The target is an adhesin from Pseudomonas: MKARFLAIPFLALAAGSVTAAETIEKQIQVVAQVPTEKFFVEPVGNWMDDPQTLTWNPQREDFGDIRRQFQAKSTIGPVTAFLLNQPEVVSGIDKFGLSVTLAGKALGLTPVPLLTKEQAAAGTTMDFVVSAVKPTGGYKPGSYQGMVNMMFESEAPGGA

The starting design is a 79-residue minibinder: GKQYISQFIIPPFQNLEQYVHMLSQYIKVHKQVAASLKARGLDKTKFYRGFKRQIELLKKERKEARRELREERREERRQ

Computed backbone of the complex, before any changes:
């Protein structure tokens, strides 16, 4: 296997941009250098440098949760988020859904308020939890993969 | 302001066949996200263009990986 296989599946955190290993590394460096924005969401620590894994528990016959943290700050206004698609993991024809919560609130395909203007201005750490949704009849054997795709928004309240 | 964040949930892959399947699934998900962005009126953004570009790069990588997989299978039959 050539090293390029490991580089292509990963997207840059902030922009959803290009895909070559060299390009991914430059985007990571640019993200680390560009916190001059009035609004940002970033992982606490470096956990997003690697894909996350749902860990199988054979005694429960279920997966444990992925539990991580984001930090968010905005001087623009409150912060909302939504999922760009329904998250799932797939192995061939078999699949199961994922449940995603941020700051204790379940995300869906429509915007969910996460932080008030005051919480966003102060800067707030949000718990990020991804859980497997057990399919009818239980899980089938396989190597499952998927993505969680989120959009965060912060806009000034009201307009003219 | 808008900020897009994605996180991969993937197992390690161990062979070219699994790698090709992974690429196919990524292409599918990227197409779903691009369609979602377009339906929301976000198709003139750098996010949308990034996903459209990513789809083409993933397709190119999958074509190469499929070619390598056919070569691997040909060599296995010749032993």
């Amino acid at each position: 296997m050539k090293a390029r296989f490991l580089a292509i599946p990963f997207l840059a955190l902030a922009a959803g941009s290009v895909t070559a290993a060299e390009t991914i590394e430059k985007q990571i460096q640019v993200v680390a250098q560009v916190p001059t924005e009035k609004f940002f969401v970033e992982p606490v620590g470096n956990w997003m440098d690697d894909p996350q894994t749902l860990t199988w528990n054979p005694q429960r016959e279920d997966f444990g949760d992925i539990r991580r943290q984001f930090q968010a700050k905005s001087t623009i206004g409150p912060v909302t988020a939504f999922l760009l698609n329904q998250p799932e993991v797939v192995s061939g024809i078999d699949k199961f859904g994922l449940s995603v919560t941020l700051a204790g609130k379940a995300l869906g395909l429509t915007p969910v308020p996460l932080l008030t203007k005051e919480q966003a201005a102060a800067g707030t750490t949000m718990d990020f939890v991804v859980s497997a949704v057990k399919p009818t009849g239980g899980y089938k054997p396989g190597s499952y993969q998927g993505m969680v795709n989120m959009m965060f928004e912060s806009e000034a309240p009201g307009g003219a | 302001g808008k900020q897009y964040i994605s996180q991969f949930i993937i197992p390690p892959f161990q062979n070219l066949e699994q790698y090709v399947h992974m690429l196919s699934q990524y292409i599918k998900v990227h197409k779903q996200v691009a369609a979602s962005l377009k339906a929301r009126g976000l198709d003139k953004t750098k996010f949308y263009r990034g996903f459209k570009r990513q789809i083409e790069l993933l397709k190119k990588e999958r074509k190469e990986a499929r070619r390598e997989l056919r070569e691997e299978r040909r060599e296995e039959r010749r032993q």

The binder's opening strand runs alongside a target strand, making backbone hydrogen bonds to target G146, V148, M150 and F152. After a loop, its first helix covers target L84 and M147, and a second helix reaches target M151. All structures and binding effects here are computational predictions, with no experimental measurement behind them. Each candidate is built on the baseline, the best design so far, and compared with it.

The first candidate combines F47→V and L57→I in the second helix. Binder F47 rests on target M151, while L57 has no consistent partner. Per the model, the pair probably leaves recognition of the target intact, and the baseline stays. V47 only grazes target V31 and A32, suggesting that the ring's contact is dispensable here.

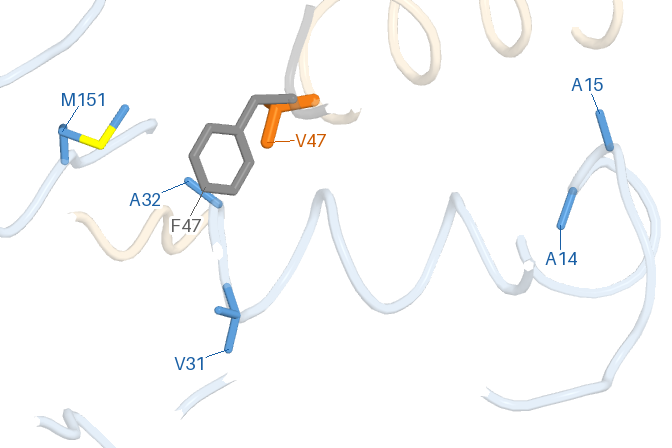
F47→V, with the old side chain gray, the new one orange, and target residues including V31, A32 and M151 blue. In every panel, a dashed line is a polar contact in that particular model; the discussion ignores those that don't recur across predictions.

Next come F13→P and K28→R. Binder F13, in the loop, touches target M1 and F5; K28, in the first helix, makes no lasting contact. These substitutions yield a binder predicted to be tighter, which becomes the baseline. The pose shifts, P13 sits free of the target, and R28 forms a salt bridge with target E88. Either that charge pair or a stiffer loop could be responsible.

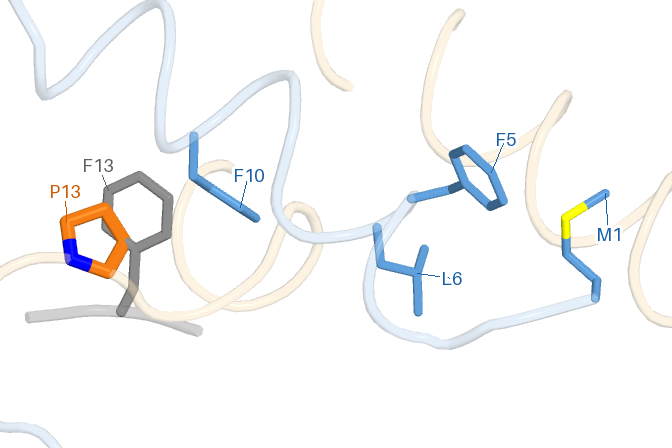
F13→P beside target M1, F5, L6 and F10.

F8→P is paired with the reversal R28→K. Binder F8 lies against target I28 and M147, and R28 holds the salt bridge. Against the target, this makes for a worse binder in the prediction. P8 keeps the backbone bond to target Q52 but now rests on target P51, and K28 hardly reaches target E88. Proline fits strands poorly, though the weakened charge pair may also count.

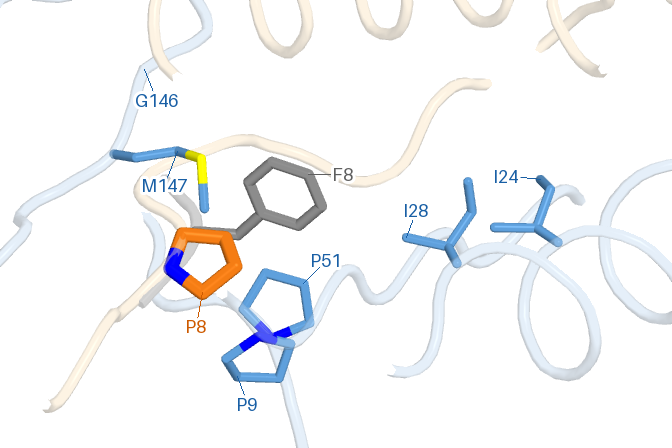
F8→P with target I28, P51 and M147.

Another candidate carries Q14→A and Q32→N. Binder Q14 has no regular partner, whereas Q32 hydrogen-bonds to target N85. Per the model, the pair probably impairs recognition. The binder cannot be placed reliably, so it is only a guess that the shorter asparagine falls short of its partner.

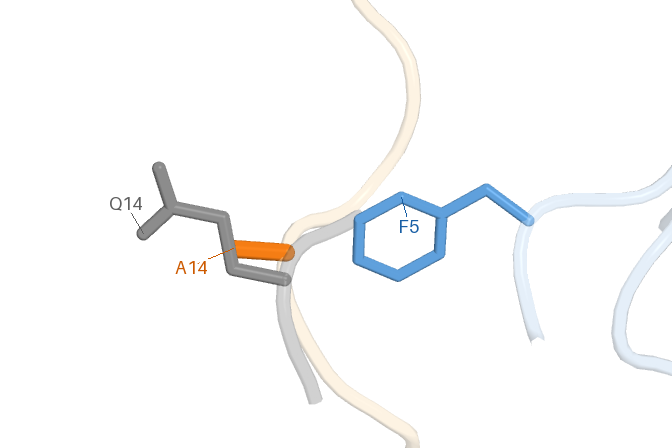
Q14→A near target F5.

Y26→A and Q54→F alter both helices. Binder Y26 leans on target I28, and Q54 has no settled contact. The result is a looser predicted binder. A26 loses touch with the target, F54 meets target Q27 and I28, and binder Y4 leaves target M151. The new ring apparently fails to make up for the one removed.

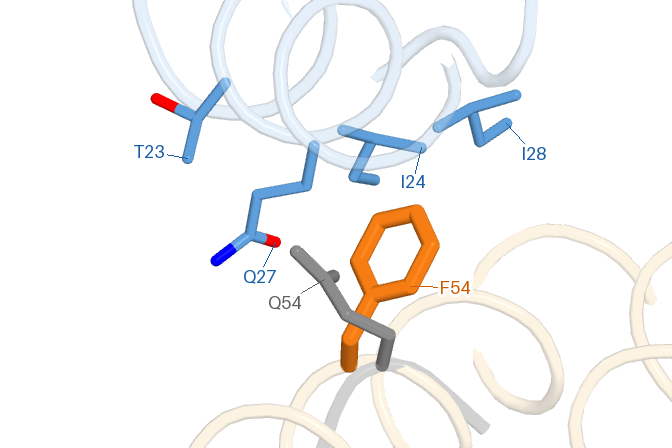
Q54→F with target I24, Q27 and I28.

Y4→V and V33→H act on a shared patch. Binder Y4 touches target V30, V31, L84 and M151 and hydrogen-bonds to target N149; V33 covers target L84, N85 and N149. The prediction is a far worse binder, with no trustworthy placement. A bulkier, polar histidine may fit this patch badly, or valine may fill too little of it.

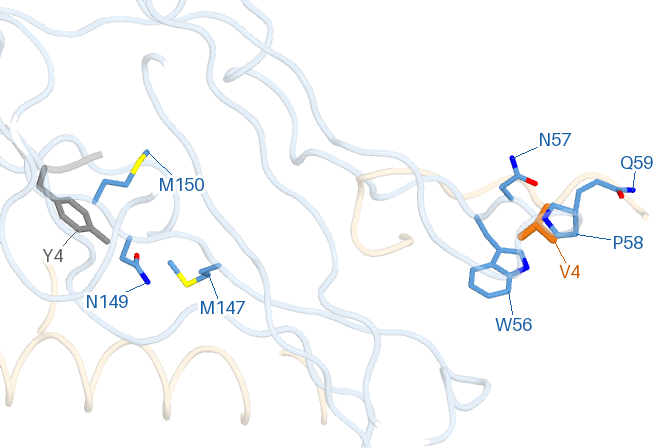
Y4→V laid onto the earlier design's pose, with target M147, N149 and M150.

F8→Y adds a hydroxyl to the ring that touches target I28 and M147, while Q54→L makes an unengaged position hydrophobic. Per the model, these probably impair recognition. In a shifted pose, Y8 keeps target M147 but loses I28, and L54 meets target I24 and I28. The hydroxyl may be unwelcome among nonpolar neighbours, although the leucine could equally be responsible.

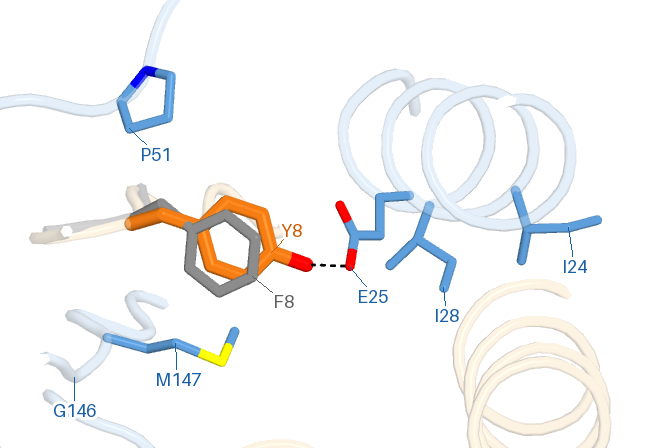
F8→Y among target I24, I28 and M147.

Y4→F and I9→W both fall in the strand. Binder Y4 offers its hydroxyl to target N149, and I9 nestles against target L54, I66 and V89. They yield a binder predicted to match the baseline, which is retained. The pose moves, leaving F4 without a stable contact and W9 on target P51. The contacts do not explain why so much rearrangement costs so little.

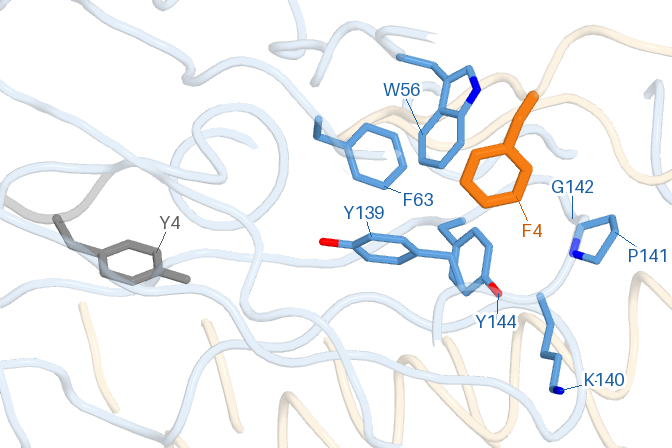
Y4→F, with the old binder laid onto the new pose, near target W56, F63 and Y144.

The next candidate takes Y4→I and Q18→E. Binder Y4 spans the patch around target L84, N149 and M151, while Q18 just brushes target S143. This makes for a far better binder in the model, and both substitutions enter the baseline. I4 sits on target L84 and M151, E18 still only brushes its neighbour, and binder F51 gains target V31. Isoleucine favors strands and plausibly suits this hydrophobic spot, though its effect is not separated from the added charge. Binder R28 loses its salt bridge, so that interaction seems inessential.

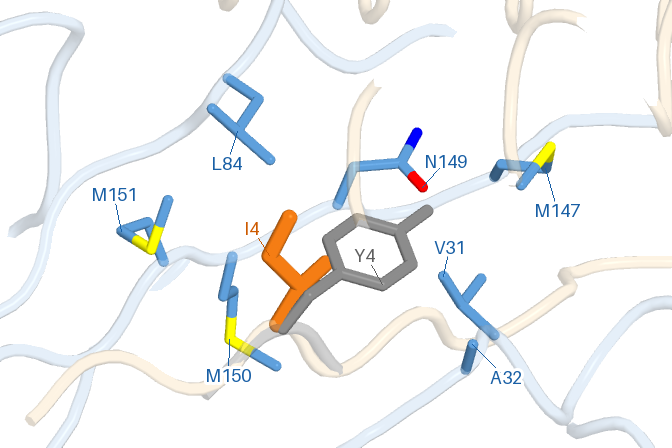
Y4→I with target L84, N149 and M151.

Q54→Y and E64→D change the second helix, where Q54 now touches target F10 and E64 skims target R4. Per the model, they probably impair recognition severely. Y54 scarcely reaches target I8 and I28, D64 is unengaged, and binder L37 comes off target L84 as the pose shifts. Accommodating the large ring may pull other contacts apart.

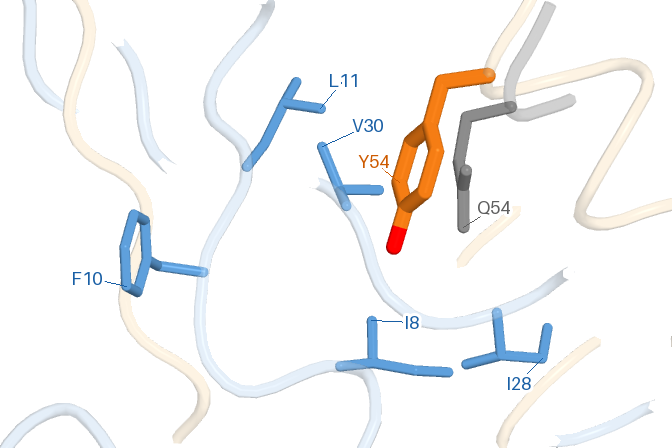
Q54→Y near target I8, F10 and I28.

L37→M and R40→M sit late in the first helix. Binder L37 presses on target L84; R40 lies against target F82 and hydrogen-bonds to the backbone of target L109. Together they yield a much looser predicted binder. No dependable pose emerges, but methionine cannot donate arginine's hydrogen bond and may replace the branched leucine poorly.

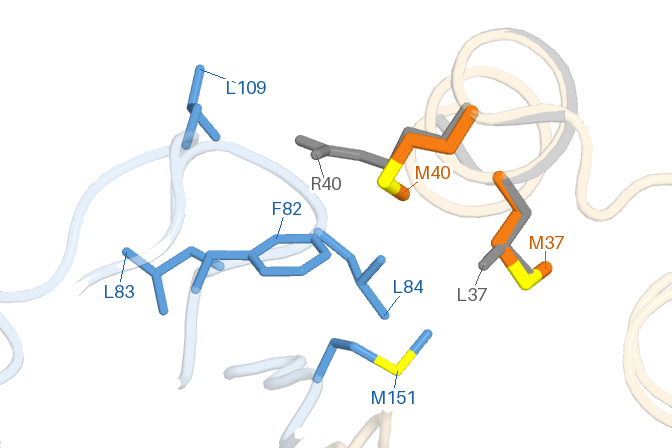
R40→M and L37→M laid onto the earlier design's pose, with target F82, L84 and L109.

L37→M appears again, now with E18→D, changing the leucine on target L84 and the glutamate at the edge of target S143. The model finds a far worse binder. Neither new side chain holds a contact, and binder I10 loses target T53 and Q145. Since both candidates with M37 fare badly, leucine's shape probably matters, though neither tests it alone.

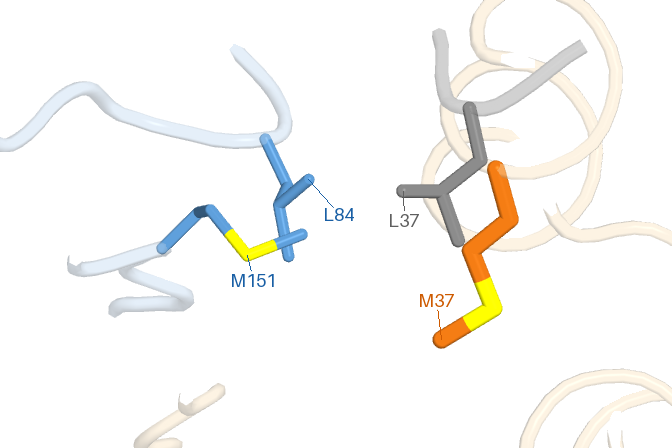
L37→M beside target L84 and M151.

Q3→V and S36→A replace polar side chains. Binder Q3 touches target Q33 and bonds to the backbone of target V41, as S36 does to that of target L84. Per the model, recognition probably stays intact, and the baseline is unchanged. V3 meets target F39 and keeps its backbone pairing with target F152, while A36 rests on target L84. Nonpolar contact may offset the lost hydrogen bonds.

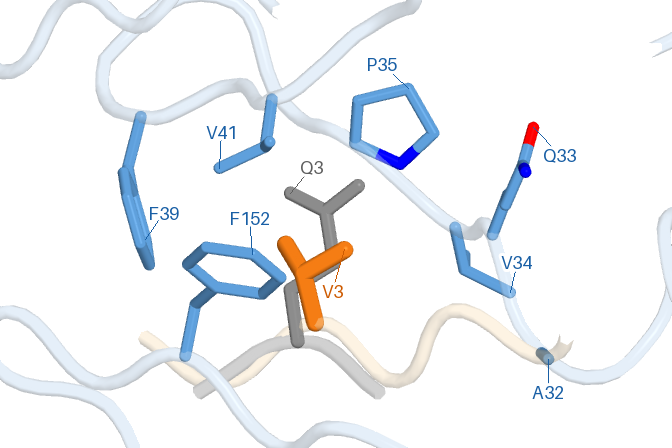
Q3→V with target F39, V41 and F152.

Y19→Q and R40→W follow. Binder Y19 lies on target F5 and I8, and R40 engages target F82 and L109. They yield a binder expected to be far looser. In an altered pose, Q19 touches target F5 and bonds to the backbone of target R4. W40 contacts target F82 and P111 but lacks the bond to L109, hinting that bulk cannot replace arginine's polar reach; losing the ring at 19 may also hurt.

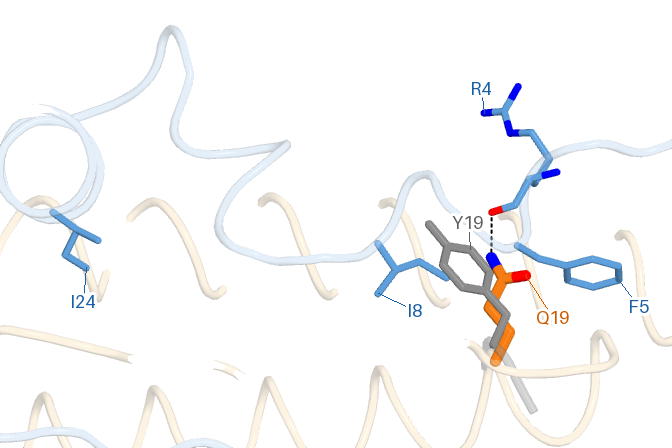
Y19→Q near target R4, F5 and I8.

L16→V changes a residue with no consistent partner, and L37→E changes the leucine against target L84. The pair makes for a far worse predicted binder, whose position on the target is uncertain. A carboxylate against a hydrophobic side chain is the likelier cause, consistent with the other candidates that replace binder L37.

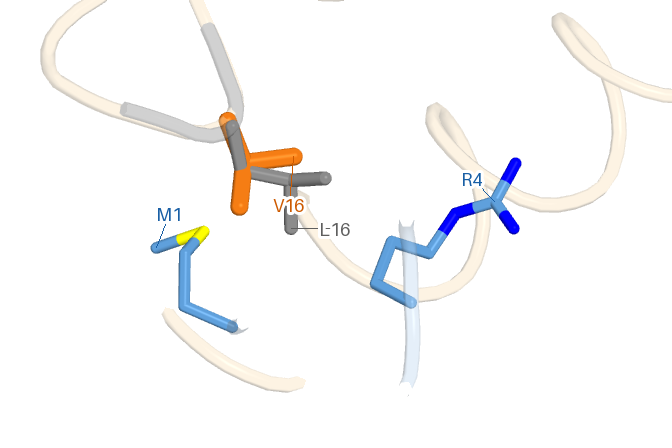
L16→V laid onto the earlier design's pose, with target M1 and R4.

Q7→K comes with I10→G. Binder Q7, in the strand, touches target W47 and Q52; I10, in the loop, touches target P51 and Q145 and bonds through its backbone to target Q52 and T53. Per the model, the pair probably enhances recognition greatly, and it becomes the baseline. K7 keeps the backbone pairing with target V148, forms a salt bridge with target E25 and hydrogen-bonds to the backbones of target M48 and D50. G10 retains only the bond to target Q52, while binder F8 gains target A21 and I24. Lysine's charged tip seems well suited to this oxygen-rich site, and glycine may help the loop adjust.

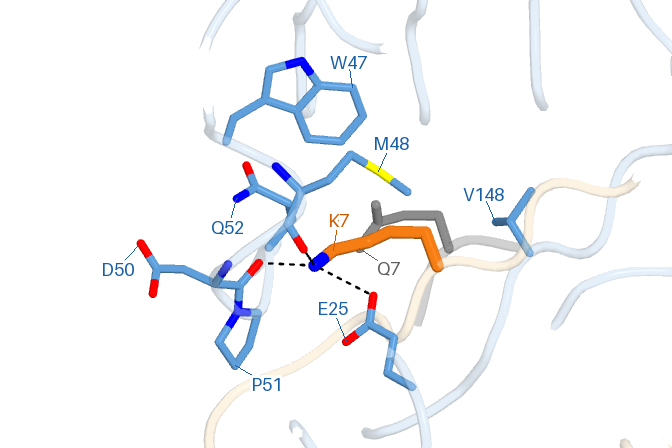
Q7→K with target E25, M48, D50 and Q52.

Y19→F and E72→D are both conservative. Binder Y19 now rests on target S17, and E72 has no lasting contact. They yield a binder computed to be equivalent to the baseline, so neither is kept. F19 touches target S17, A20 and A21, suggesting that the hydroxyl adds little.

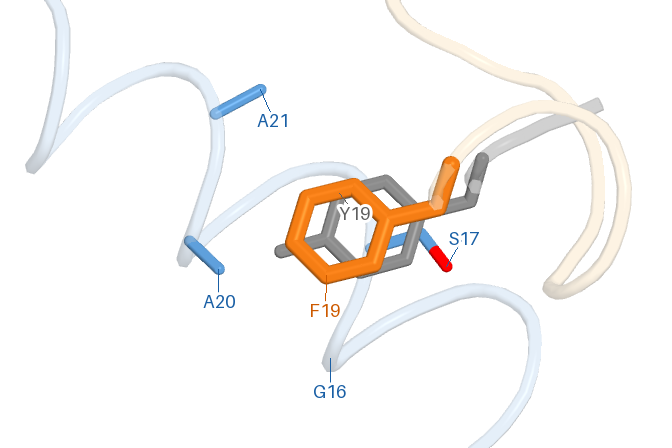
Y19→F beside target S17, A20 and A21.

The best design carries Y4→I, Q7→K, I10→G, F13→P, Q18→E and K28→R. It has a confidently modelled interface and is predicted to bind far better than the start: GKQIISKFIGPPPQNLEEYVHMLSQYIRVHKQVAASLKARGLDKTKFYRGFKRQIELLKKERKEARRELREERREERRQ

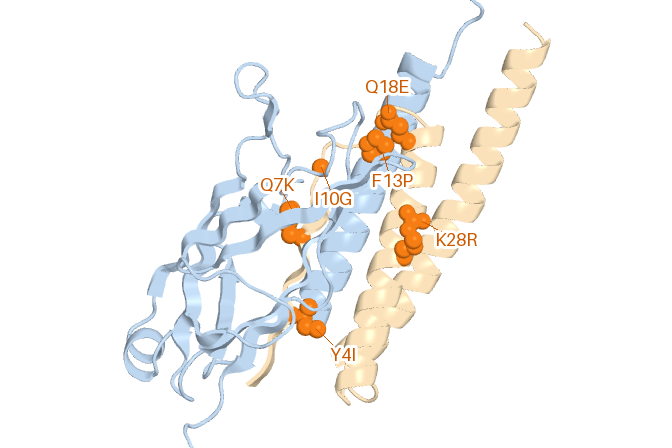
The whole final complex, with the target pale blue, the binder pale orange and the side chains that differ from the start as orange spheres.

The predictions favor a binder whose strand pairs with target G146 through S154 and presents hydrophobic side chains: I4 on target L84 and M151, I5 on target V41 and F70, F8 on target M147, and I9 on target I66 and V89. They also favor lysine at binder position 7, facing target E25, together with glycine at 10. In the first helix they prefer leucine at 37 against target L84 and arginine at 40 reaching target F82 and L109, with binder Y26, Q32 and V33 left in place.

Binder positions 3, 36 and 47 appear to tolerate smaller nonpolar residues. The predictions disfavor candidates with proline or tyrosine at 8, histidine at 33, methionine or glutamate at 37, methionine or tryptophan at 40, or a large hydrophobic or aromatic residue at 54. Because the substitutions come in pairs, each single-position preference remains an inference.